Nanobody design against a DUF6907 protein

The target was a DUF6907 domain-containing protein from Nocardioides. Its site comprised an acid-rich loop running into a short helix, a strand surface with both hydrophobic and charged side chains, and neighbouring loops. No experiments were involved: all structures and outcomes were computational predictions.

Target sequence: MDDQRPTWLQESCPAWCTREHEEDDHPADRYHASEATFLPAIAATADTVPAASSADAVELIIHIRRQLDDPTDWVTVEPAQTRLPRLTLTRESAARLVRALAEQLDRDA

Starting nanobody: QVQLVESGGGLVQPGRSLRLSCAASGYTLDYKSVAWYRQAPGKQRELVASIVPDDDTMYADSVKGRFTISRDNGKNTVYLQMNSLKPEDTAVYYCNVRTINYWGQGTQVTVSS

Folding the sequences together gives this model.
Amino acid sequence: MDDQRPTWLQESCPAWCTREHEEDDHPADRYHASEATFLPAIAATADTVPAASSADAVELIIHIRRQLDDPTDWVTVEPAQTRLPRLTLTRESAARLVRALAEQLDRDA
Amino acid sequence: QVQLVESGGGLVQPGRSLRLSCAASGYTLDYKSVAWYRQAPGKQRELVASIVPDDDTMYADSVKGRFTISRDNGKNTVYLQMNSLKPEDTAVYYCNVRTINYWGQGTQVTVSS
């Protein structure tokens, strides 16, 4: 019984991959991907310190992808309402970012 | 908020046509991979058609020559044109944005005499 495993998929999925891989997947779609997380946020895009009147409600989209035969996980954080700018980091760099953010926020404690 | 809304389903006789729409709001479909899937009662969900960033397409063998996927970037919408419909095409049709692995809620297509 091999009806759920495409011939082009010769590796097991990472635990976070929820894609339904099929034989007829377009070659450009043959990669692992998580289900996206949607994170409500208040954001501004100005280069200067934002005023409250320049802040907008946004949804941030967070997901992980990995190419076949490549051990690198890529973590993306992007605003849903625009293709750019977005941030795509290796898993290792994303982990460093989480720690750096925590340190900055703790300085007012 | 990101939403995918499928529409265009309905009850039709064999041999007729329907056009399904997958309209996105709060997210731009330009240059994204989008696919149509379908799920008949008691069956696994299956890929029907996909369109990738360069607008190249892929179709399941069961629909080749009858179904066409296309994209209108100005309307932020992906379409599935379904011609020569057969009773075997009866299913709930779902849109999936492959890039973020996000599903719409589906639209029912019923092909019956």
């Amino acid at each position: 019984m091999d009806d759920q495993r495409p011939t082009w998929l010769q590796e097991s999925c990472p635990a976070w991959c929820t894609r339904e891989h099929e034989e007829d997947d377009h070659p450009a779609d043959r990669y692992h991907a998580s289900e996206a997380t949607f994170l409500p946020a208040i954001a501004a895009t100005a280069d200067t310190v934002p005023a409250a009147s320049s802040a907008d409600a946004v949804e941030l989209i967070i997901h992980i992808r990995r190419q076949l035969d490549d051990p690198t996980d890529w973590v993306t954080v992007e605003p849903a309402q625009t293709r750019l700018p977005r941030l795509t980091l290796t898993r290792e760099s994303a982990a460093r970012l989480v720690r750096a953010l925590a340190e900055q926020l703790d300085r007012d404690a | 908020q990101v939403q995918l809304v499928e529409s265009g389903g309905g009850l039709v006789q064999p041999g007729r046509s329907l056009r399904l729409s997958c309209a996105a709001s709060g997210y731009t479909l330009d240059y994204k991979s989008v696919a149509w899937y379908r799920q008949a009662p008691g069956k696994q969900r299956e890929l029907v058609a996909s369109i990738v960033p360069d607008d190249d397409t892929m179709y399941a063998d069961s629909v080749k020559g009858r179904f066409t996927i296309s994209r209108d970037n100005g309307k932020n919408t992906v379409y599935l044109q379904m011609n020569s419909l057969k009773p075997e095409d009866t299913a709930v049709y779902y849109c999936n944005v492959r890039t973020i692995n996000y599903w719409g809620q589906g639209t029912q297509v019923t092909v019956s005499s």

Numbering is sequential along each chain, rather than by an antibody scheme. Initially, the binder's CDR1 loop touched target Asp29, Ile61 and Ala80, CDR2 lay against target His26, and CDR3 stretched from the acidic loop to the strands. All changes were made in the binder, and each variant was compared with the reference, the best design up to that point.

1. The first variant carried aspartate in place of Gly26, isoleucine in place of Lys32, leucine in place of Ser33 and glutamate in place of Tyr102. It ranked far worse. No reliable complex emerged. Ser33 had hydrogen-bonded to target Asp29 and Tyr102 had rested on target Phe38, so a greasy group at the former or a charge at the latter plausibly fitted poorly.

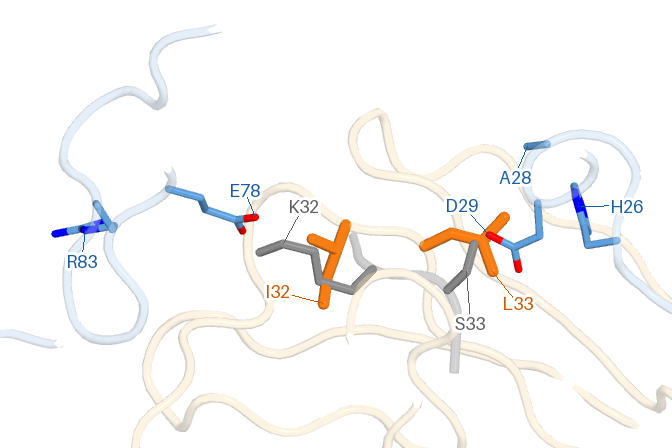
Leucine in place of Ser33 and isoleucine in place of Lys32, with old side chains gray, new ones orange and target residues, including Asp29 and Glu78, blue. Here and below, any dashes link polar atoms that lie close in one sampled model; the text goes by what most predictions agree on, which may be fewer bonds.

2. Arginine in place of Pro53 and aspartate in place of Thr99 left the ranking about level. Position 53 made no lasting contact either way. In CDR3, Asp99 gained hydrogen bonds to target Tyr31 and His63, perhaps offset by framework Val2 losing target Phe38 and Glu59.

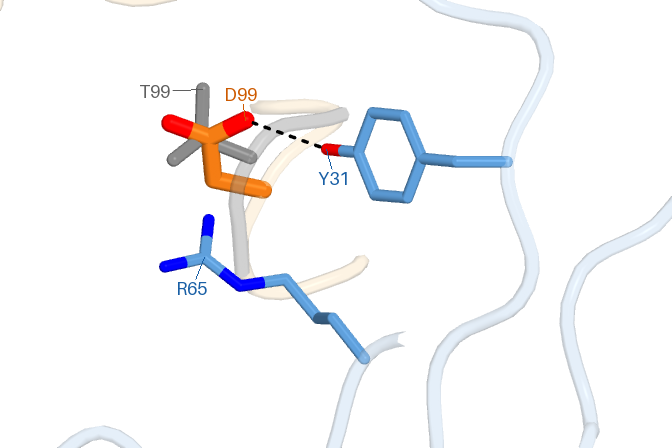
Aspartate in place of Thr99, with target Tyr31 and Arg65.

3. With asparagine in place of Asp30 and threonine in place of Val52, the design ranked about the same. Binder position 30 stayed unengaged. Threonine, shaped much like valine, kept the CDR2 contact with target His26, though not that with Ala28.

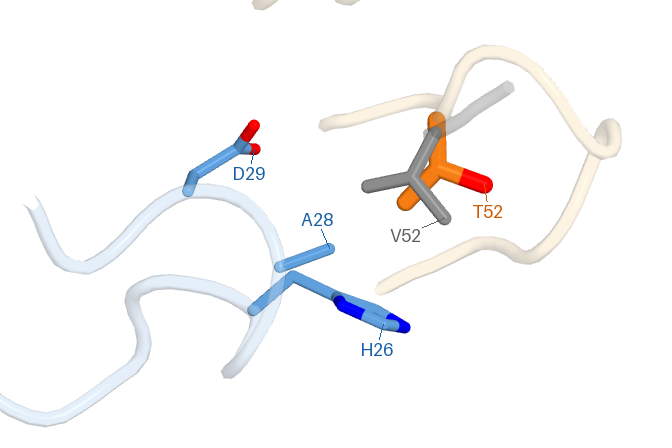
Threonine in place of Val52, with target His26, Ala28 and Asp29.

4. Glycine in place of Tyr27 and methionine in place of Thr57 made little difference. The tyrosine's packing against target Ile61 and Ala80 disappeared, while binder Thr28 picked up target Gln81. Position 57 still only grazed target His26. The ring at 27 appeared dispensable here.

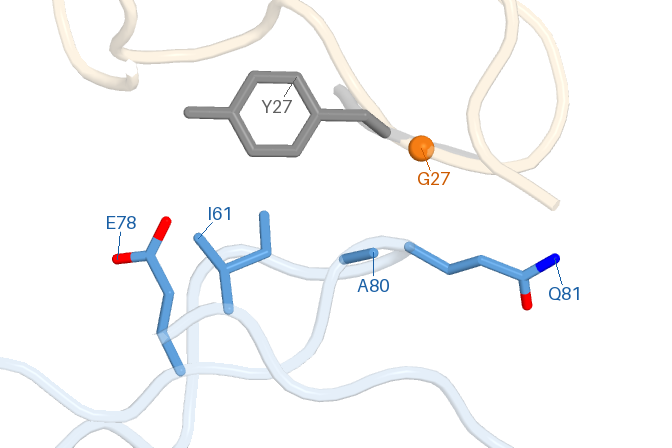
Glycine in place of Tyr27, with target Ile61, Ala80 and Gln81.

5. Tyrosine in place of Lys32 and aspartate in place of Asn101 gave a predicted gain, and this variant became the reference. Where lysine had lacked a steady partner, Tyr32 lay against target Glu78 and hydrogen-bonded to it. Asp101 kept a hydrogen bond to target Thr18, shifted its packing from Glu35 to Thr18 and Arg19, and bonded to the Arg19 backbone. An acid plausibly suited that basic neighbour, but the two changes shared the credit.

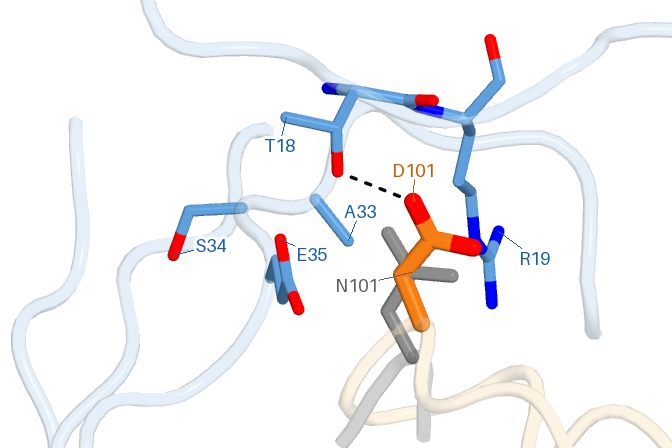
Aspartate in place of Asn101, with target Thr18, Arg19 and Glu35.

6. Glycine in place of Tyr27 and asparagine in place of Ser33 gave a large predicted loss. Asn33 still hydrogen-bonded to target Asp29 and now pressed against it, while Gly27 only brushed target Ala80 and binder Thr28 lost its backbone bond there. Since Gly27 had been tolerated in variant 4, crowding at 33 seemed the likelier cause.

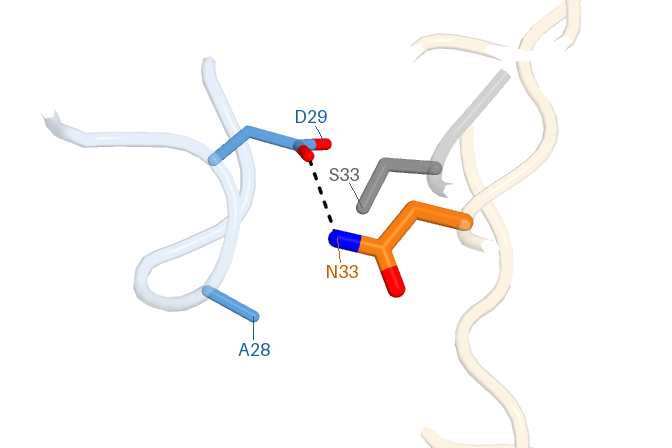
Asparagine in place of Ser33, with target Ala28 and Asp29.

7. This variant combined arginine in place of Tyr32, threonine in place of Val52, isoleucine in place of Thr99 and asparagine in place of Asp101. It ranked far worse. Arg32 formed a salt bridge with target Glu78 but approached the likewise positive target Arg86. Binder Arg98 lost hydrogen bonds to target Arg19 and Glu20. These costs may have outweighed Ile99's new packing against target Tyr31, His63 and Arg65.

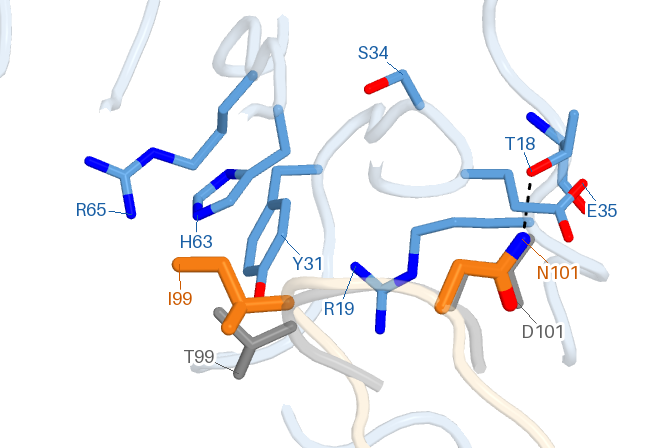
Asparagine in place of Asp101 and isoleucine in place of Thr99, with target Thr18, Arg19, Tyr31 and His63.

8. Phenylalanine in place of both Tyr27 and Ile100, serine in place of Tyr32 and lysine in place of Thr99 ranked worse. Both phenylalanines preserved their predecessors' contacts, but the short Ser32 lost target Glu78. Lys99 paired with that glutamate instead, again bringing a potentially unfavorable positive charge near target Arg86.

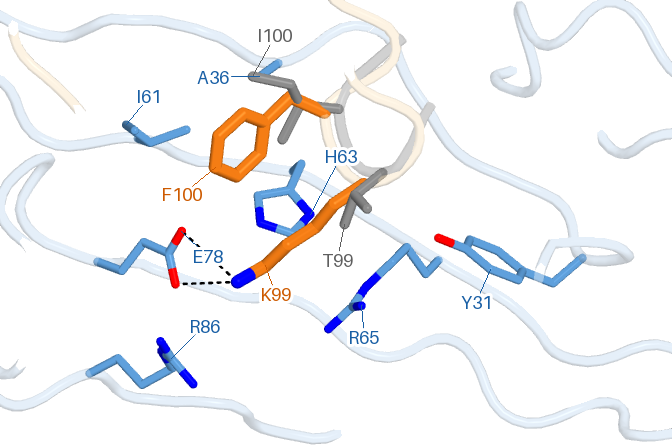
Phenylalanine in place of Ile100 and lysine in place of Thr99, with target His63, Glu78 and Arg86.

9. Arginine in place of Thr28, threonine in place of Ser50, glycine in place of Ile100 and isoleucine in place of Asp101 produced a large predicted loss. Position 100 let go of target Ala36, Ile61 and His63, and position 101 of Thr18 and Arg19. Arg28 also lost the backbone bond to target Ala80. Detaching this stretch of CDR3 probably contributed.

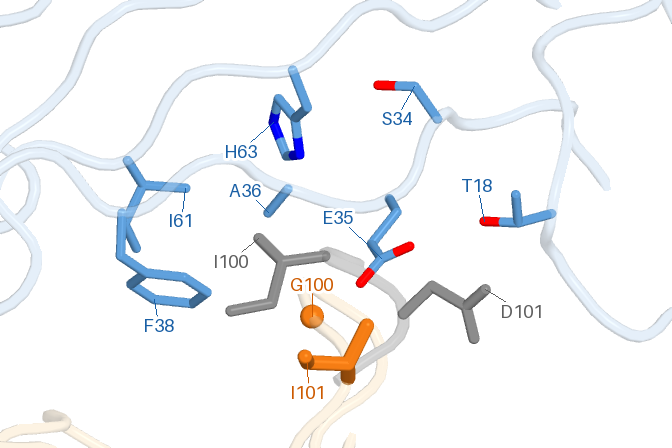
Glycine in place of Ile100 and isoleucine in place of Asp101, with target Thr18, Ala36 and Ile61.

10. Tryptophan in place of Tyr27 and lysine in place of Tyr31 were roughly neutral. The larger ring added target Phe38 and Ile61 to its Ala80 contact. Lys31 exchanged packing against target Thr82 for a salt bridge with Glu78, but repulsion from target Arg86 may have cancelled any benefit.

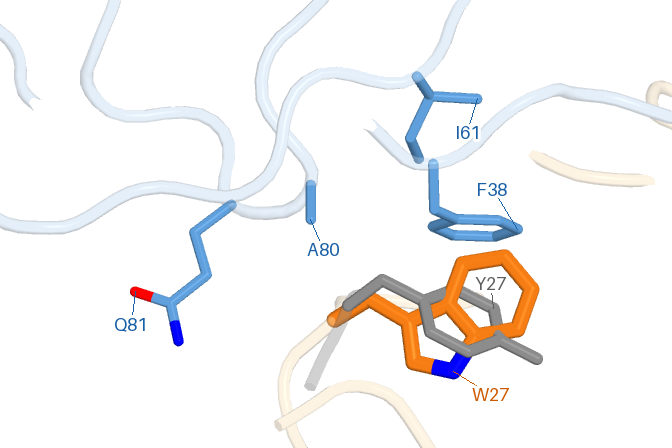
Tryptophan in place of Tyr27, with target Phe38, Ile61 and Ala80.

11. With lysine in place of Tyr32, glycine in place of Asp55, aspartate in place of Thr99 and asparagine in place of Asp101, the design ranked worse. This undid both changes of variant 5. Lys32 reached target Glu78 but sat near Arg86, and Asn101 held target Thr18 but lost Arg19. Asp99's hydrogen bond to target Tyr31 apparently could not compensate; position 55 remained unengaged.

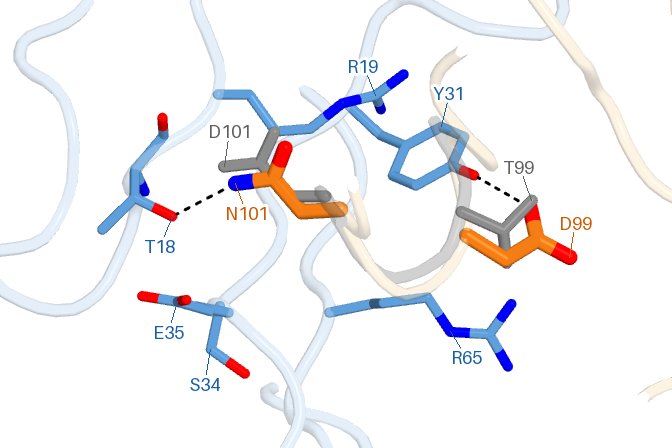
Asparagine in place of Asp101 and aspartate in place of Thr99, with target Thr18, Arg19 and Tyr31.

12. Serine in place of Thr28 and arginine in place of Met58 ranked better, and both entered the reference. Ser28 preserved the backbone bond to target Ala80. In CDR2, methionine had simply leaned on target His26; arginine kept that contact and added a salt bridge with Asp24 and a hydrogen bond to its backbone. Charge matching with the acidic loop plausibly helped despite nearby target Arg30, although neither change was tested alone.

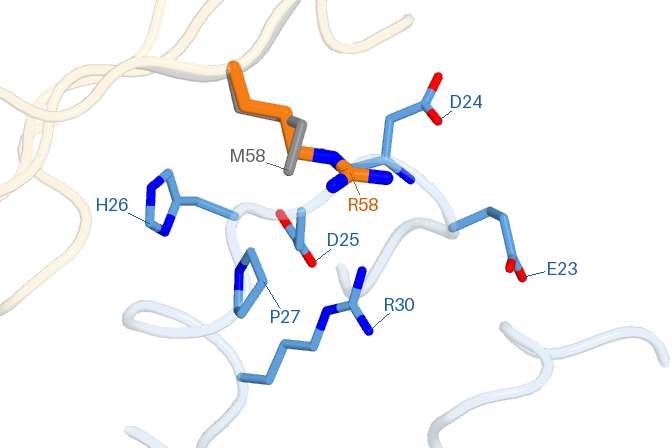
Arginine in place of Met58, with target Asp24, His26 and Arg30.

13. Asparagine in place of Ser33 and proline in place of Val52 brought a large predicted loss, and the binder could not be placed reliably. Ser33 had bonded to target Asp29, and Val52 had covered target His26 and Ala28. Bulk at 33 was again suspect, though proline might also have distorted CDR2.

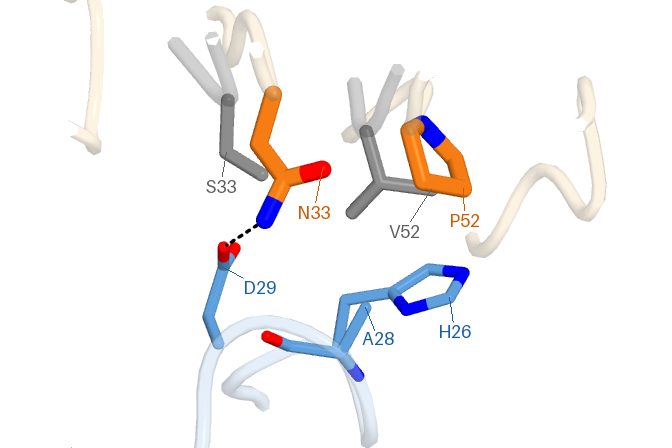
Asparagine in place of Ser33 and proline in place of Val52, with target His26, Ala28 and Asp29.

14. A variant with glycine in place of Asp30 and aspartate in place of Ser50 ranked far worse, its binding geometry unresolved. Asp30's backbone had bonded to target Arg83. Ser50 had lain just beside target His26 and Asp29, where an added carboxylate would probably be repelled by the acidic surroundings.

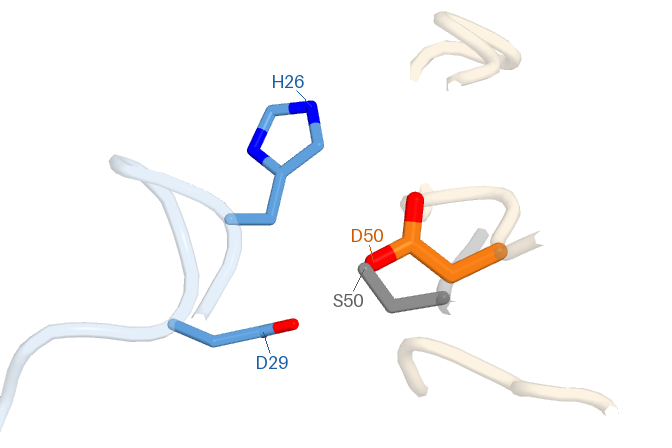
Aspartate in place of Ser50, with target His26 and Asp29.

15. Leucine in place of Ser33 and tyrosine in place of Arg58 ranked far worse and yielded no dependable complex. Leucine's side chain could not hydrogen-bond to target Asp29, nor could tyrosine form a salt bridge with target Asp24. Either deficit might have mattered.

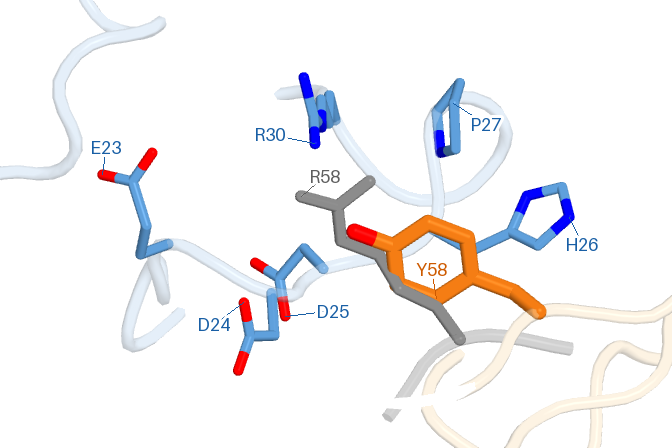
Tyrosine in place of Arg58, with target Asp24, His26 and Arg30.

16. For asparagine in place of Asp56 and alanine in place of Ile100, the predicted loss was large. Asn56 retained its packing and hydrogen bond with target His26. Ala100 touched target Phe38 and Ile61 but lost His63 and the backbone pairing with Ala36, making the smaller CDR3 side chain the likelier cause.

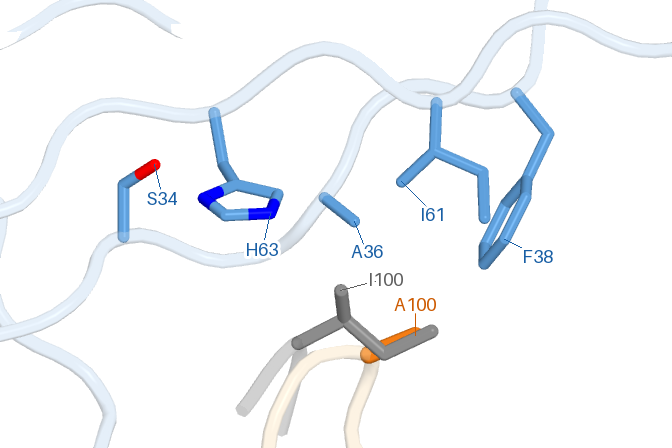
Alanine in place of Ile100, with target Ala36, Phe38, Ile61 and His63.

17. This variant had aspartate in place of Ser28, arginine in place of both Tyr31 and Ser50, and threonine in place of Tyr32. It ranked far worse. Thr32 lost target Glu78 and Arg83, and Arg31 stayed peripheral. Yet Asp28 added hydrogen bonds to target Thr82, and Arg50 gained salt bridges with target Asp24, Asp25 and Asp29. The contacts did not explain so large a drop.

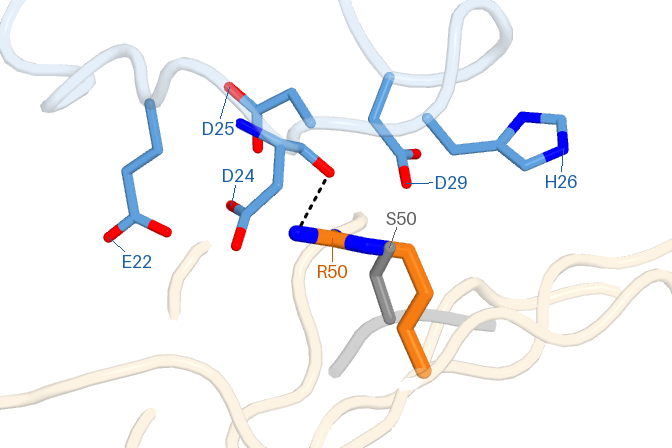
Arginine in place of Ser50, with target Asp24, Asp25 and Asp29.

18. Threonine in place of Gly26 and glutamate in place of Arg98 caused a large predicted loss, leaving no trustworthy model of the interface. Gly26 had only skimmed the target, whereas Arg98 had engaged target Arg19, Glu20 and Asp29 and formed a salt bridge with Asp25. Reversing its charge probably turned attraction into repulsion.

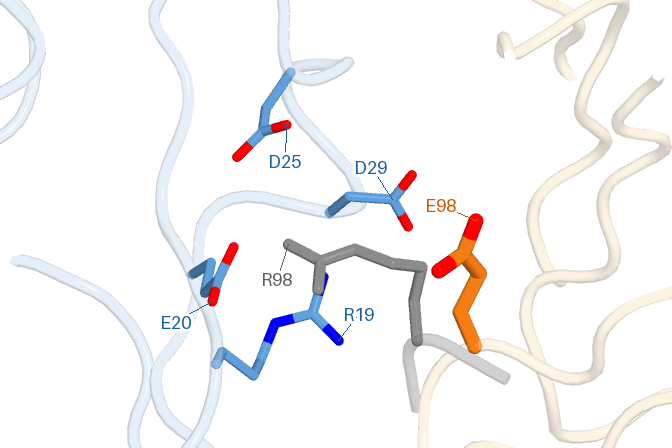
Glutamate in place of Arg98, with target Arg19, Glu20, Asp25 and Asp29.

19. Phenylalanine in place of Tyr27, glutamate in place of both Tyr31 and Pro53, and aspartate in place of Thr99 ranked better, giving a new reference. Binder Tyr31 had merely brushed target Arg83, but Glu31 formed a salt bridge with target Arg86. Phe27 kept target Phe38 and Ala80, Glu53 had no steady partner, and Asp99 made only glancing contacts. The new charge pair was a plausible, though unisolated, explanation.

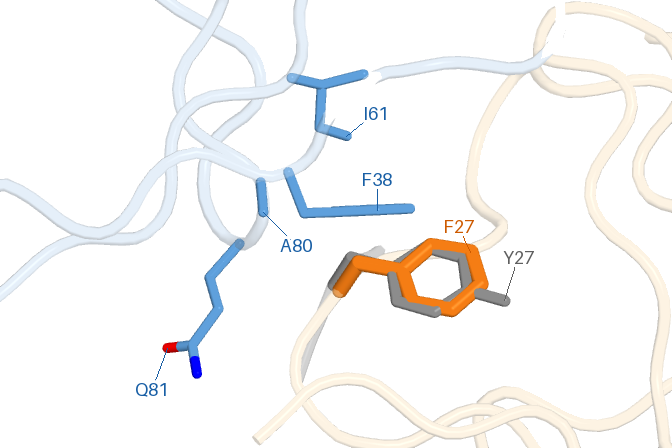
Phenylalanine in place of Tyr27, with target Phe38, Ile61 and Ala80.

Variant 19 was the best overall, ranking far better than the start, with a confidently predicted interface. It carried Tyr32 and Asp101 from variant 5, Ser28 and Arg58 from variant 12, and its own Phe27, Glu31, Glu53 and Asp99.

Final sequence: QVQLVESGGGLVQPGRSLRLSCAASGFSLDEYSVAWYRQAPGKQRELVASIVEDDDTRYADSVKGRFTISRDNGKNTVYLQMNSLKPEDTAVYYCNVRDIDYWGQGTQVTVSS

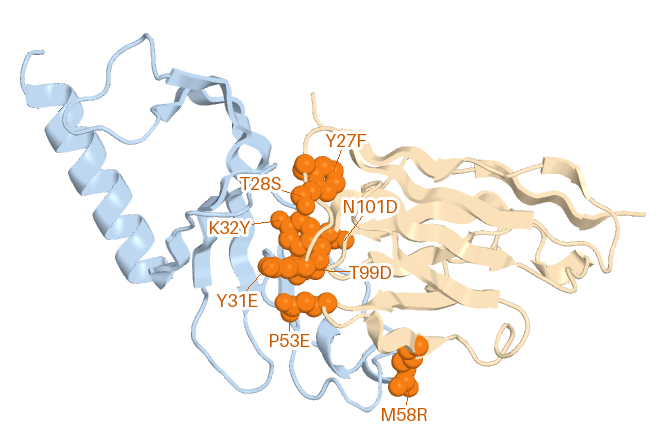
The final complex, with the target pale blue, the binder pale orange and side chains that differ from the start as orange spheres.

Overall, the predictions favored matching charge locally, though changes always came in groups and individual roles remained inferences. At the target's acidic loop and helix, they favored binder arginines at 58 and 98, facing target Asp24 and Asp25, and a small serine at 33 for target Asp29. Binder Val52 and Asp56 held target His26, supported by framework Arg45 and Leu47 along the same loop. In CDR3, a substantial hydrophobic residue at 100 suited target Ala36 and His63, and aspartate at 101 suited target Thr18 and Arg19. In CDR1, the preferred combination was tyrosine at 32 for target Glu78 and glutamate at 31 for target Arg86, with the backbone at 28 bonded to target Ala80. Binder position 27 was comparatively tolerant.

The predictions disfavored designs that enlarged binder Ser33, shrank Ile100, replaced Tyr32, reversed the charge of Arg98 or put either charge at 50. Positive side chains introduced near target Glu78 also encountered Arg86, and none of those variants gave a predicted gain.